# Replacements in a nanobody against a Desulfonatronum nucleotidyltransferase family protein

The target was a nucleotidyltransferase family protein from Desulfonatronum.

Target sequence: MIEATTIDPATMQRYRETAKRRFDALARQRDERRTKAWEVAHAAGELLRRRFHARMVWVFGSLLQDGLFHDHSDVDVAALGLRQEDILKAVAAVTSLDSDISVDLVIFEDAPKSLRQIIQAEGRPV

Starting nanobody, numbered sequentially along the chain like the target: EVQLVESGGGVVQPGGSLRLSCVASRIDVSKNLMAWYRQTPGNQRDWLATITVNDYKRYADSVKGRFTVSRDNAKNTVYLQMNSLRPEDTALYYCRDDLDEYWGQGTLVTVSS

Here is the predicted structure of the unmutated complex.
């Protein structure tokens, strides 16, 4: 008969505590990134409205949904009312707001109809 | 086909108020991004105000604080309340679904002493 080696309760407790600390640290890092992403999203909205005269700006996509905004997720922003000649400048300006948080700018008028409906239904004006 | 009928325009003295109405048919104002514009002769139409599906409102700087956009979904109607009117507000006023290319006839507002 082969007897299995068991891990003593104190060793098992230390493993569980280490795992919890790692989980808590990762959760804190994601919460901090999410907070920063919202700061960037609001800055993008203000910049698009004030410098580029957008009539409406929305945040949409993963930033609006708990647990879906990950370390490499972009901030999805849509703008209505940008002049054609300003689009490249507006893209450059929003992508320069932060070195870590990328902004993906959608030109609302050019977006597919299904995406426009999602943005209007689920997007958050900024 | 979509129809938008603007009304409520008229002649008013400076400092006066008017309320414009836009009755829609074949489009649901509660489900579309609605906007007000105005136009003077020889000029492009100027954007004034937008009301979103979720009732967020934005205004052009020239009318902010004086004009208010609203809607009544039960009447399928959009409103523009215009206060503290000035002679430069004299124009033909239009409402529209802001993504549609259709323009109605508009309603004329004249601000004159």
């Amino acid at each position: 008969m082969i007897e299995a080696t068991t891990i003593d309760p104190a060793t098992m407790q230390r493993y569980r505590e280490t795992a919890k600390r790692r989980f808590d640290a990762l959760a804190r890092q994601r919460d901090e990134r999410r907070t920063k992403a919202w700061e960037v999203a609001h800055a993008a909205g203000e910049l698009l409205r004030r410098r580029f005269h957008a009539r409406m700006v929305w945040v949409f996509g993963s930033l609006l949904q708990d647990g879906l905004f990950h370390d490499h997720s972009d901030v999805d922003v849509a703008a209505l009312g940008l002049r054609q000649e300003d689009i490249l400048k507006a893209v450059a300006a929003v992508t320069s707001l932060d070195s870590d948080i990328s902004v993906d700018l959608v030109i609302f008028e050019d977006a597919p109809k299904s995406l426009r409906q999602i943005i209007q239904a689920e997007g958050r004006p900024v | 086909e979509v129809q938008l009928v603007e009304s409520g325009g008229g002649v008013v003295q400076p400092g006066g108020s008017l309320r414009l109405s836009c009755v829609a048919s074949r489009i649901d104002v509660s489900k579309n991004l609605m906007a007000w514009y105005r136009q003077t002769p020889g000029n492009q139409r100027d954007w004034l105000a937008t009301i979103t599906v979720n009732d967020y409102k934005r205004y052009a700087d020239s009318v902010k604080g004086r004009f208010t956009v609203s809607r009544d979904n039960a009447k399928n109607t959009v409103y523009l309340q215009m206060n503290s009117l000035r002679p430069e507000d004299t124009a033909l006023y239009y409402c529209r679904d802001d993504l549609d290319e259709y323009w109605g006839q508009g309603t004329l507002v004249t601000v004159s002493s």

Nothing here rests on measurements; all structures and binding effects were predicted.

## Methionine in place of Asp98

This mutant had methionine in place of the binder's Asp98, a CDR3 residue that formed a salt bridge with target Arg55. According to the prediction, the replacement made the binder far worse at holding the target, and the starting sequence remained the working design. No reliable binding pose emerged, plausibly because neutral methionine could not pair with arginine's positive charge.

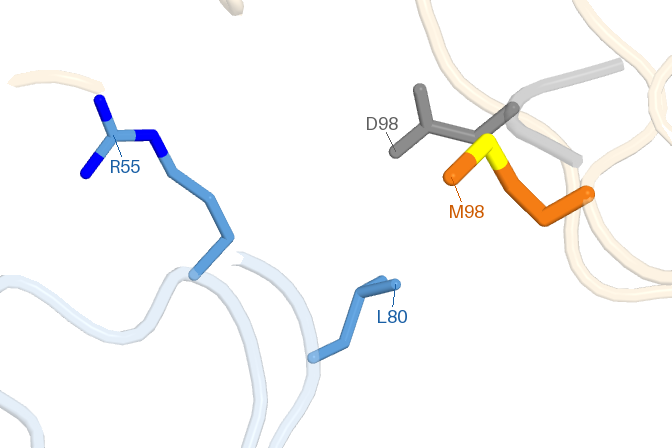
Methionine (orange) in place of Asp98 (gray), with target Arg55 and Leu80 (blue). Dashes in these pictures mark polar contacts in a single prediction; a bond that most other predictions lack is treated as absent in the text.

## Asparagine in place of Tyr56, arginine in place of Leu99

The binder's Tyr56 (CDR2), which lay against target Pro125, became asparagine, and its Leu99 (CDR3), against target Phe108 and Arg116, became arginine. Introducing both sharply lowered predicted affinity, and neither was kept. The complex could not be modelled confidently. Lost ring packing or repulsion from target Arg116 could have been responsible.

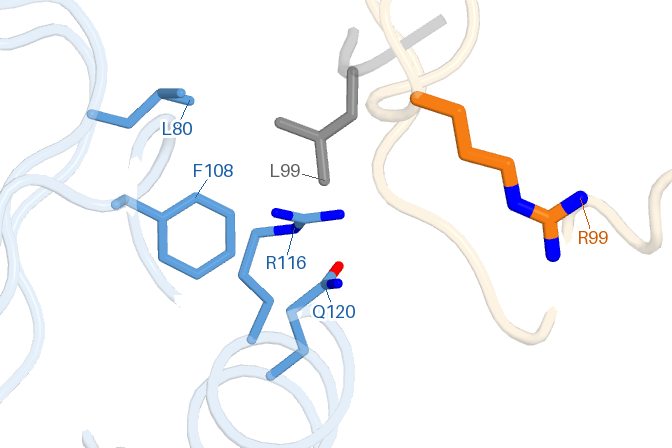
Arginine in place of Leu99, overlaid on the earlier pose, with target Phe108 and Arg116.

## Glycine in place of Asn32 and Asp98

Glycine replaced both the binder's Asn32 (CDR1), which grazed target Gln120, and Asp98, the partner of target Arg55. For this mutant, the interface was predicted to bind far worse, and it was dropped. Its pose was uncertain. Losing the salt bridge was again a plausible cause, although the glycines might also have loosened the loops.

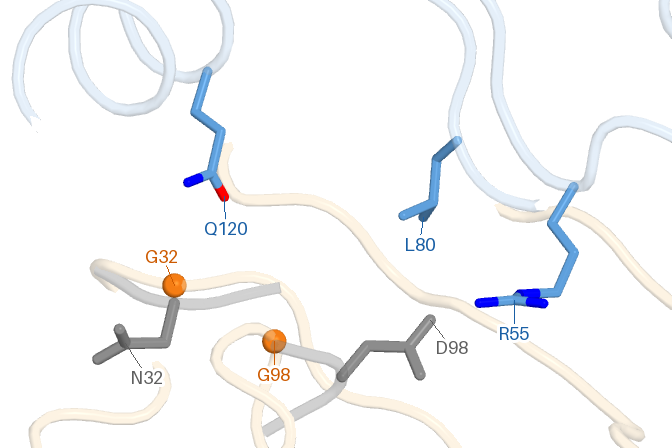
Glycine in place of Asn32 and Asp98, overlaid on the earlier pose, with target Arg55 and Gln120.

## Phenylalanine in place of Leu99

Phenylalanine went in place of the binder's Leu99, which rested on target Phe108 and Arg116. The mutant's computed affinity, compared with the working design's, was higher, and it became the working design.

The ring kept those contacts and also reached target Lys113, Gln117 and Gln120, probably covering this helical surface more fully than leucine could. Elsewhere, the backbone of binder Leu33 gained a hydrogen bond to target Gln120, and binder Arg96 came near the similarly charged target Arg55.

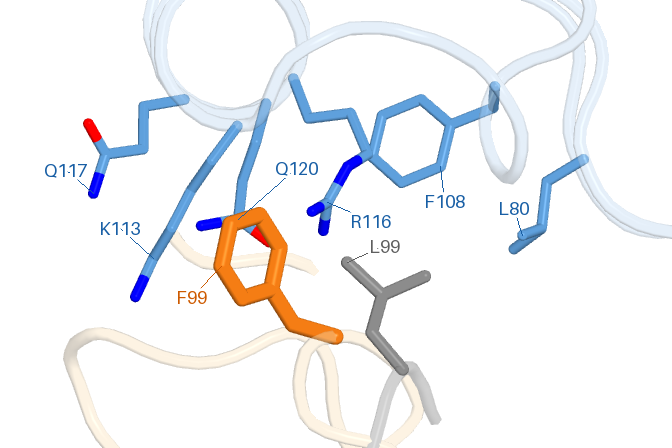
Phenylalanine in place of Leu99, with target Phe108, Lys113, Arg116, Gln117 and Gln120.

## Aspartate in place of Leu33

The binder's Leu33 (CDR1), which contacted target Trp58 and hydrogen-bonded through its backbone to target Gln120, became aspartate. What this produced was much weaker predicted binding, so leucine stayed. No dependable pose was found, perhaps because a charge is costly to bury against tryptophan.

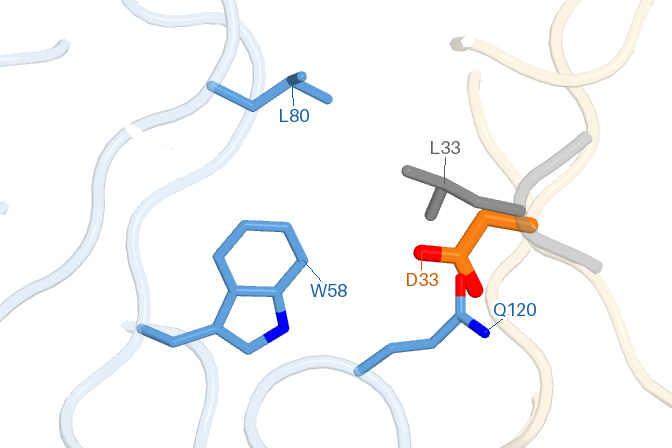
Aspartate in place of Leu33, overlaid on the earlier pose, with target Trp58, Leu80 and Gln120.

## Tryptophan in place of Leu33

Tryptophan went in place of the same binder leucine, beside target Trp58. According to the prediction, this left the binder far worse at holding the target, and it was discarded. The binder could not be placed reliably. Hydrophobicity alone seemed insufficient, and the double ring was probably too bulky.

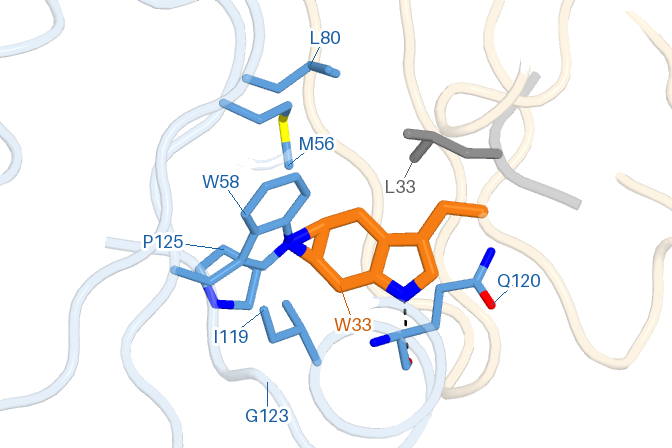
Tryptophan in place of Leu33, with target Met56, Trp58, Leu80 and Gln120.

## Alanine in place of Asp100

Alanine replaced the binder's Asp100 (CDR3), which only brushed target Lys113. Introducing it greatly lowered computed affinity, so aspartate stayed. The pose was unresolved. So light a contact hardly explained the loss, though longer-range charge attraction or loop shape may have mattered.

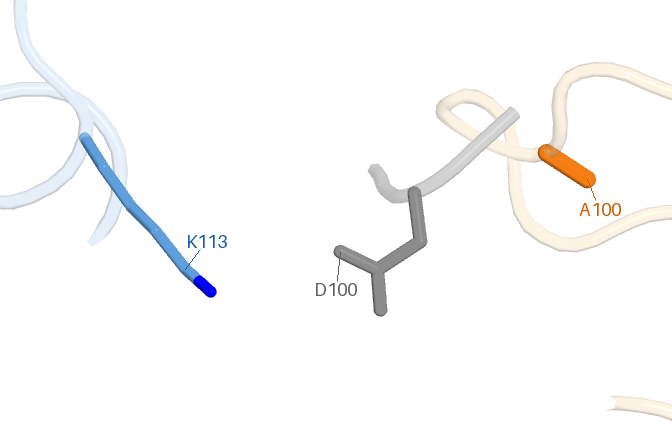
Alanine in place of Asp100, overlaid on the earlier pose, with target Lys113.

## Tyrosine in place of Phe99

This mutant had tyrosine in place of binder Phe99, which lay across target Phe108, Lys113, Arg116, Gln117 and Gln120. Its interface was predicted to bind worse, and phenylalanine was retained.

Tyrosine hydrogen-bonded to the backbone of target Lys113 and, through its own backbone, to target Arg116, while binder Asp100 gained a salt bridge with that lysine. Contact with target Phe108 was lost, however, suggesting that the polar gains did not repay the missing aromatic packing.

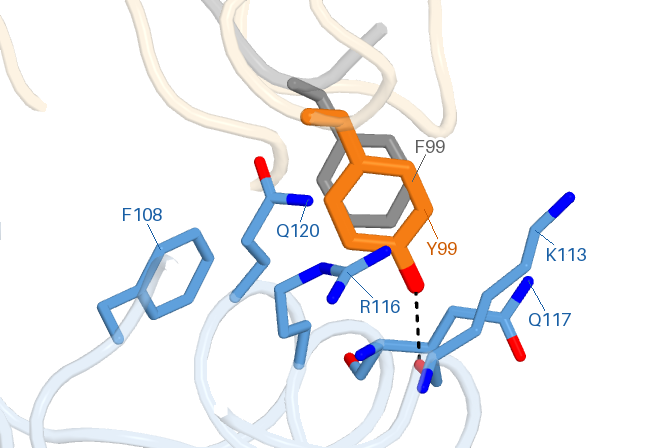
Tyrosine in place of Phe99, with target Phe108, Lys113 and Arg116.

## Glutamate in place of Asp100

Glutamate replaced binder Asp100, at the fringe of target Lys113. Seemingly, the mutant's predicted affinity was about the same as that of the working design, which stayed unchanged. The longer acid formed a salt bridge with target Lys113, but binder Asn54 lost its hydrogen bond to the backbone of target Ala121. These effects may have cancelled, or keeping the negative charge may have sufficed.

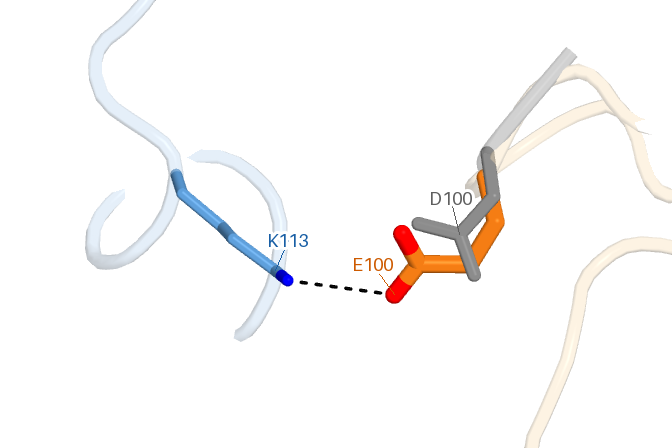
Glutamate in place of Asp100, with target Lys113.

## Tryptophan in place of Phe99

The binder's Phe99, lying between target Phe108 and the helix bearing Arg116, became tryptophan. The replacement produced far weaker modelled binding and was not kept. No trustworthy pose resulted. Together with tyrosine, this suggested little room for anything larger than phenylalanine.

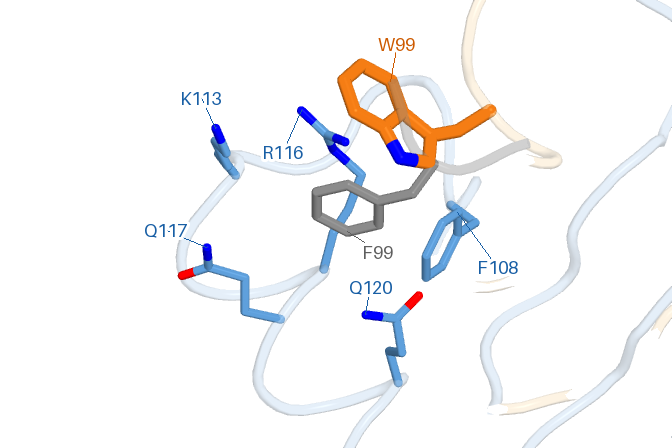
Tryptophan in place of Phe99, overlaid on the earlier pose, with target Phe108, Arg116 and Gln120.

## Glutamate in place of Leu33

Glutamate went in place of binder Leu33, the neighbor of target Trp58. By the prediction, it made the binder much worse at holding the target, so leucine remained. As with aspartate, the pose was uncertain, implying that extra length did not make an acid suit this nonpolar spot.

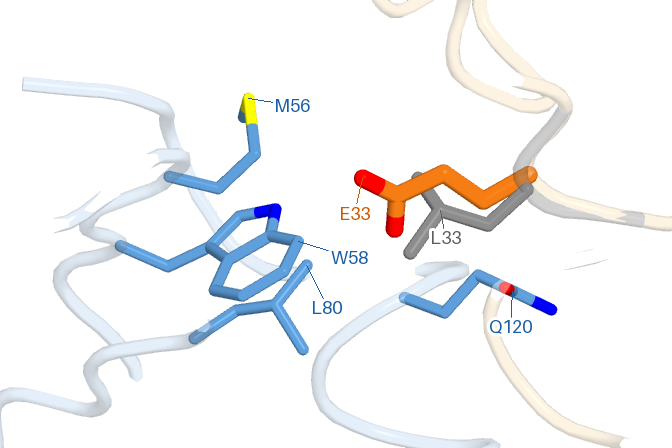
Glutamate in place of Leu33, overlaid on the earlier pose, with target Met56, Trp58 and Leu80.

## Threonine in place of Asn32

Threonine replaced binder Asn32, which had only a glancing contact with target Gln120. Introducing it raised predicted affinity, and it joined the working design. Threonine touched that glutamine just as lightly, and binder Leu33 lost its backbone hydrogen bond there, so the contacts did not explain the gain.

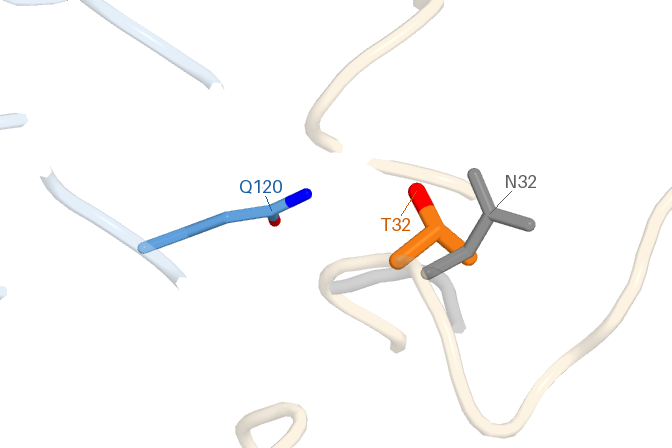
Threonine in place of Asn32, with target Gln120.

## Isoleucine in place of Thr50, aspartate in place of Phe99

The binder's Thr50 (CDR2), against target Met56, became isoleucine, and its Phe99, against target Phe108 and the Arg116 helix, became aspartate. For this mutant, the modelled interface bound worse, and the pair was dropped.

Isoleucine still met target Met56, while aspartate traded the ring's packing for a salt bridge with target Arg116 and a hydrogen bond to target Gln120. Other polar contacts also shifted. The lost packing was a likely cause, but this mutant could not separate the replacements.

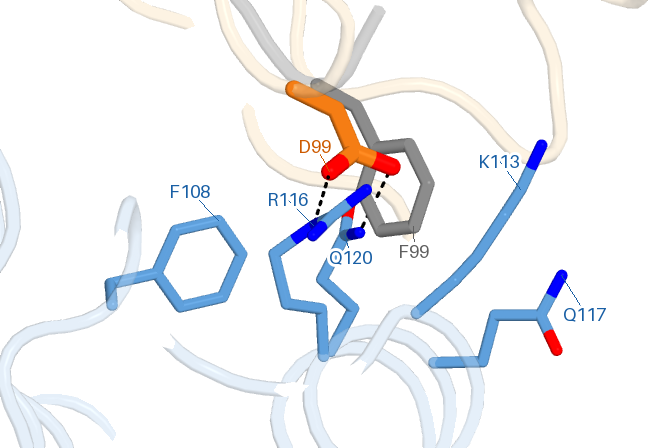
Aspartate in place of Phe99, with target Phe108, Arg116 and Gln120.

## Tyrosine in place of Val53

Tyrosine went in place of binder Val53 (CDR2), which leaned on target Gln120. The mutant's expected affinity, compared with the working design's, was far lower, so valine stayed. Tyrosine added packing against target Ala121 and a hydrogen bond to its backbone, while binder Asn54 lost its own bond there. The large ring may have displaced the loop.

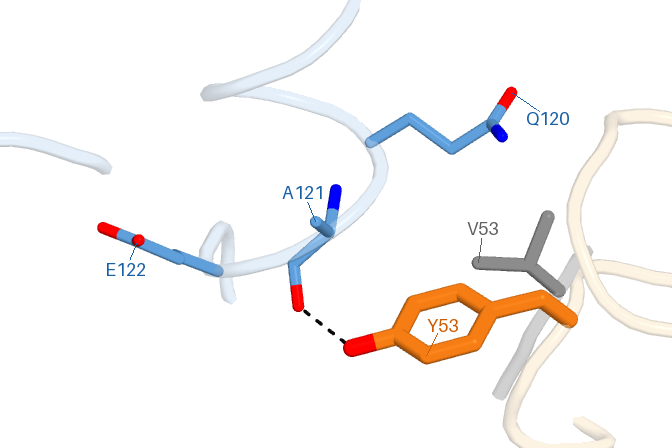
Tyrosine in place of Val53, with target Gln120, Ala121 and Glu122.

## Lysine in place of Arg58

Lysine replaced binder Arg58 (CDR2), which packed against target Met56 and, despite their shared charge, target Arg49. What it produced was much weaker predicted binding, and arginine was retained. Lysine still touched the methionine and sat near target Arg49, but no longer packed against it. Arginine's flat end group may have offered contact that offset the repulsion.

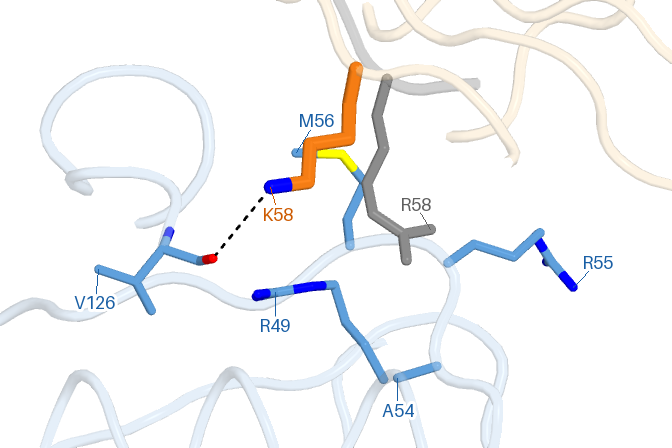
Lysine in place of Arg58, with target Arg49, Arg55 and Met56.

## Serine in place of Asp28, isoleucine in place of Lys57

Serine replaced binder Asp28 (CDR1) and isoleucine replaced binder Lys57 (CDR2); neither old residue consistently touched the target. According to the prediction, the pair made the binder better at holding the target, and both entered the working design. The new residues made no lasting contact either, leaving the gain unexplained and attributable to neither alone.

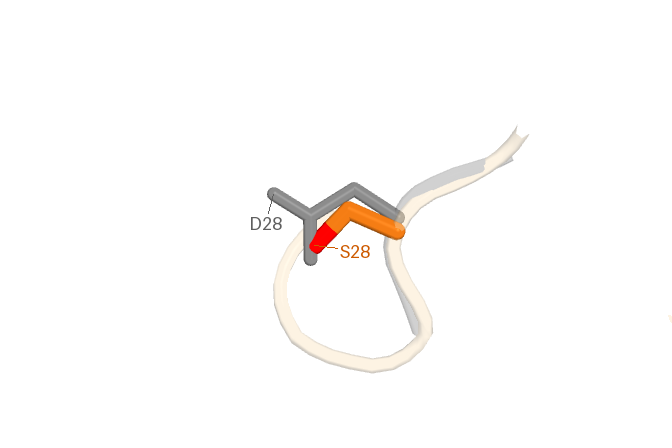
Serine in place of Asp28, with no target residue near enough to draw.

## Isoleucine in place of Thr50

Isoleucine alone now replaced binder Thr50, beside target Met56. Introducing it raised computed affinity, and it was carried forward. It kept that contact, and the binder's framework Tyr37 gained packing against target Arg55. A nonpolar side chain probably suited methionine better than threonine's hydroxyl did. This also pointed to Asp99 as the liability in the earlier pairing.

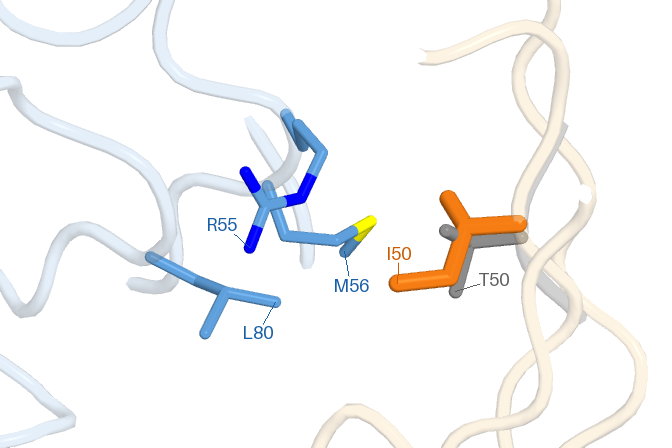
Isoleucine in place of Thr50, with target Arg55, Met56 and Leu80.

## Asparagine in place of Asp98, aspartate in place of Glu101

In the binder's CDR3, Asp98, salt-bridged to target Arg55, became asparagine, and Glu101, which skimmed target Glu109, became aspartate. For this mutant, the interface was predicted to bind far worse, and neither replacement was kept.

Asparagine merely grazed target Leu80, the new aspartate made no consistent contact, and binder Tyr37 lost its packing against target Arg55. The missing charge was the likeliest cause, in line with the other position 98 mutants, though it was not isolated here.

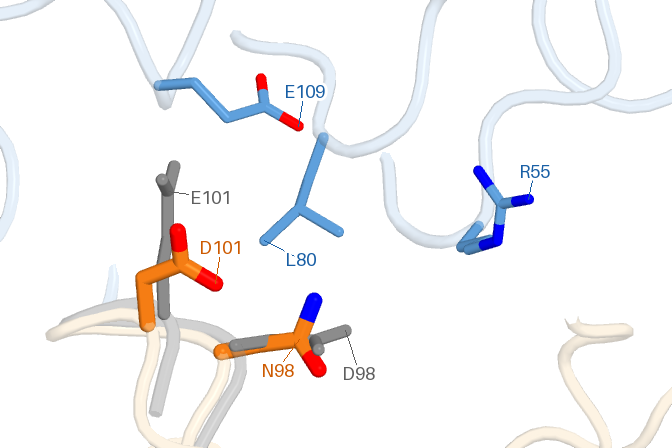
Asparagine in place of Asp98 and aspartate in place of Glu101, with target Arg55, Leu80 and Glu109.

## Leucine in place of Phe99

Leucine returned in place of binder Phe99, which covered target Phe108 and the helix from Lys113 to Gln120. The mutant's predicted affinity was lower than the working design's, so phenylalanine stayed. Leucine did not reach target Lys113 or Gln117, and binder Tyr37 and Asp98 lost their interactions with target Arg55. A new salt bridge from binder Asp100 to target Lys113 apparently could not compensate.

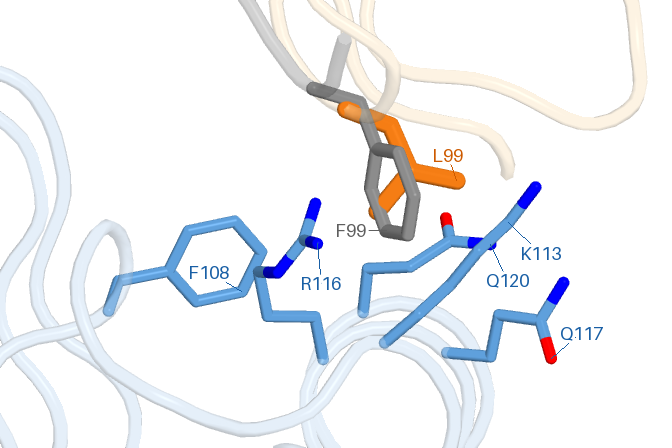
Leucine in place of Phe99, with target Phe108, Lys113, Arg116, Gln117 and Gln120.

## The final design and what the target favored

The best design carried the replacements Ser28, Thr32, Ile50, Ile57 and Phe99. It had a confidently modelled interface and was predicted to bind far better than the starting nanobody.

Final sequence: EVQLVESGGGVVQPGGSLRLSCVASRISVSKTLMAWYRQTPGNQRDWLAIITVNDYIRYADSVKGRFTVSRDNAKNTVYLQMNSLRPEDTALYYCRDDFDEYWGQGTLVTVSS

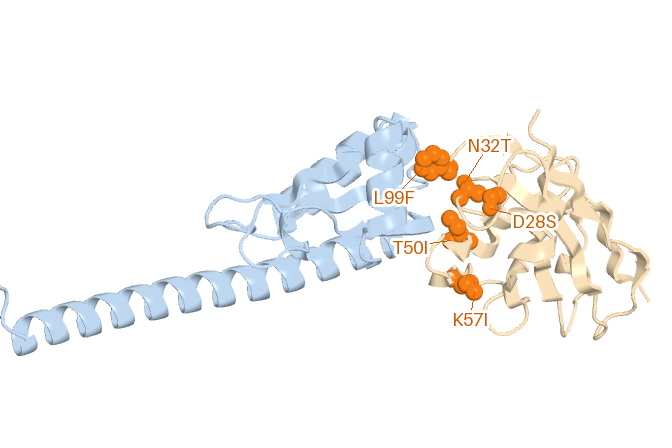
The final complex, with the target pale blue, the binder pale orange and the changed side chains as orange spheres.

The predictions favored well-fitted nonpolar side chains: phenylalanine at binder position 99 against target Phe108 and the Arg116 helix, leucine at 33 against target Trp58, and isoleucine at 50 against target Met56. They also favored aspartate at 98 opposite target Arg55, arginine over lysine at 58, and either acid at 100. Threonine at 32 and the Ser28 and Ile57 pair helped for reasons the contacts did not reveal.

They disfavored acids or tryptophan at binder position 33, tyrosine at 53, rings larger than phenylalanine at 99, and loss of negative charge at 98 or 100. Extra hydrogen bonds and salt bridges brought no predicted benefit when they came at the expense of the aromatic packing at 99.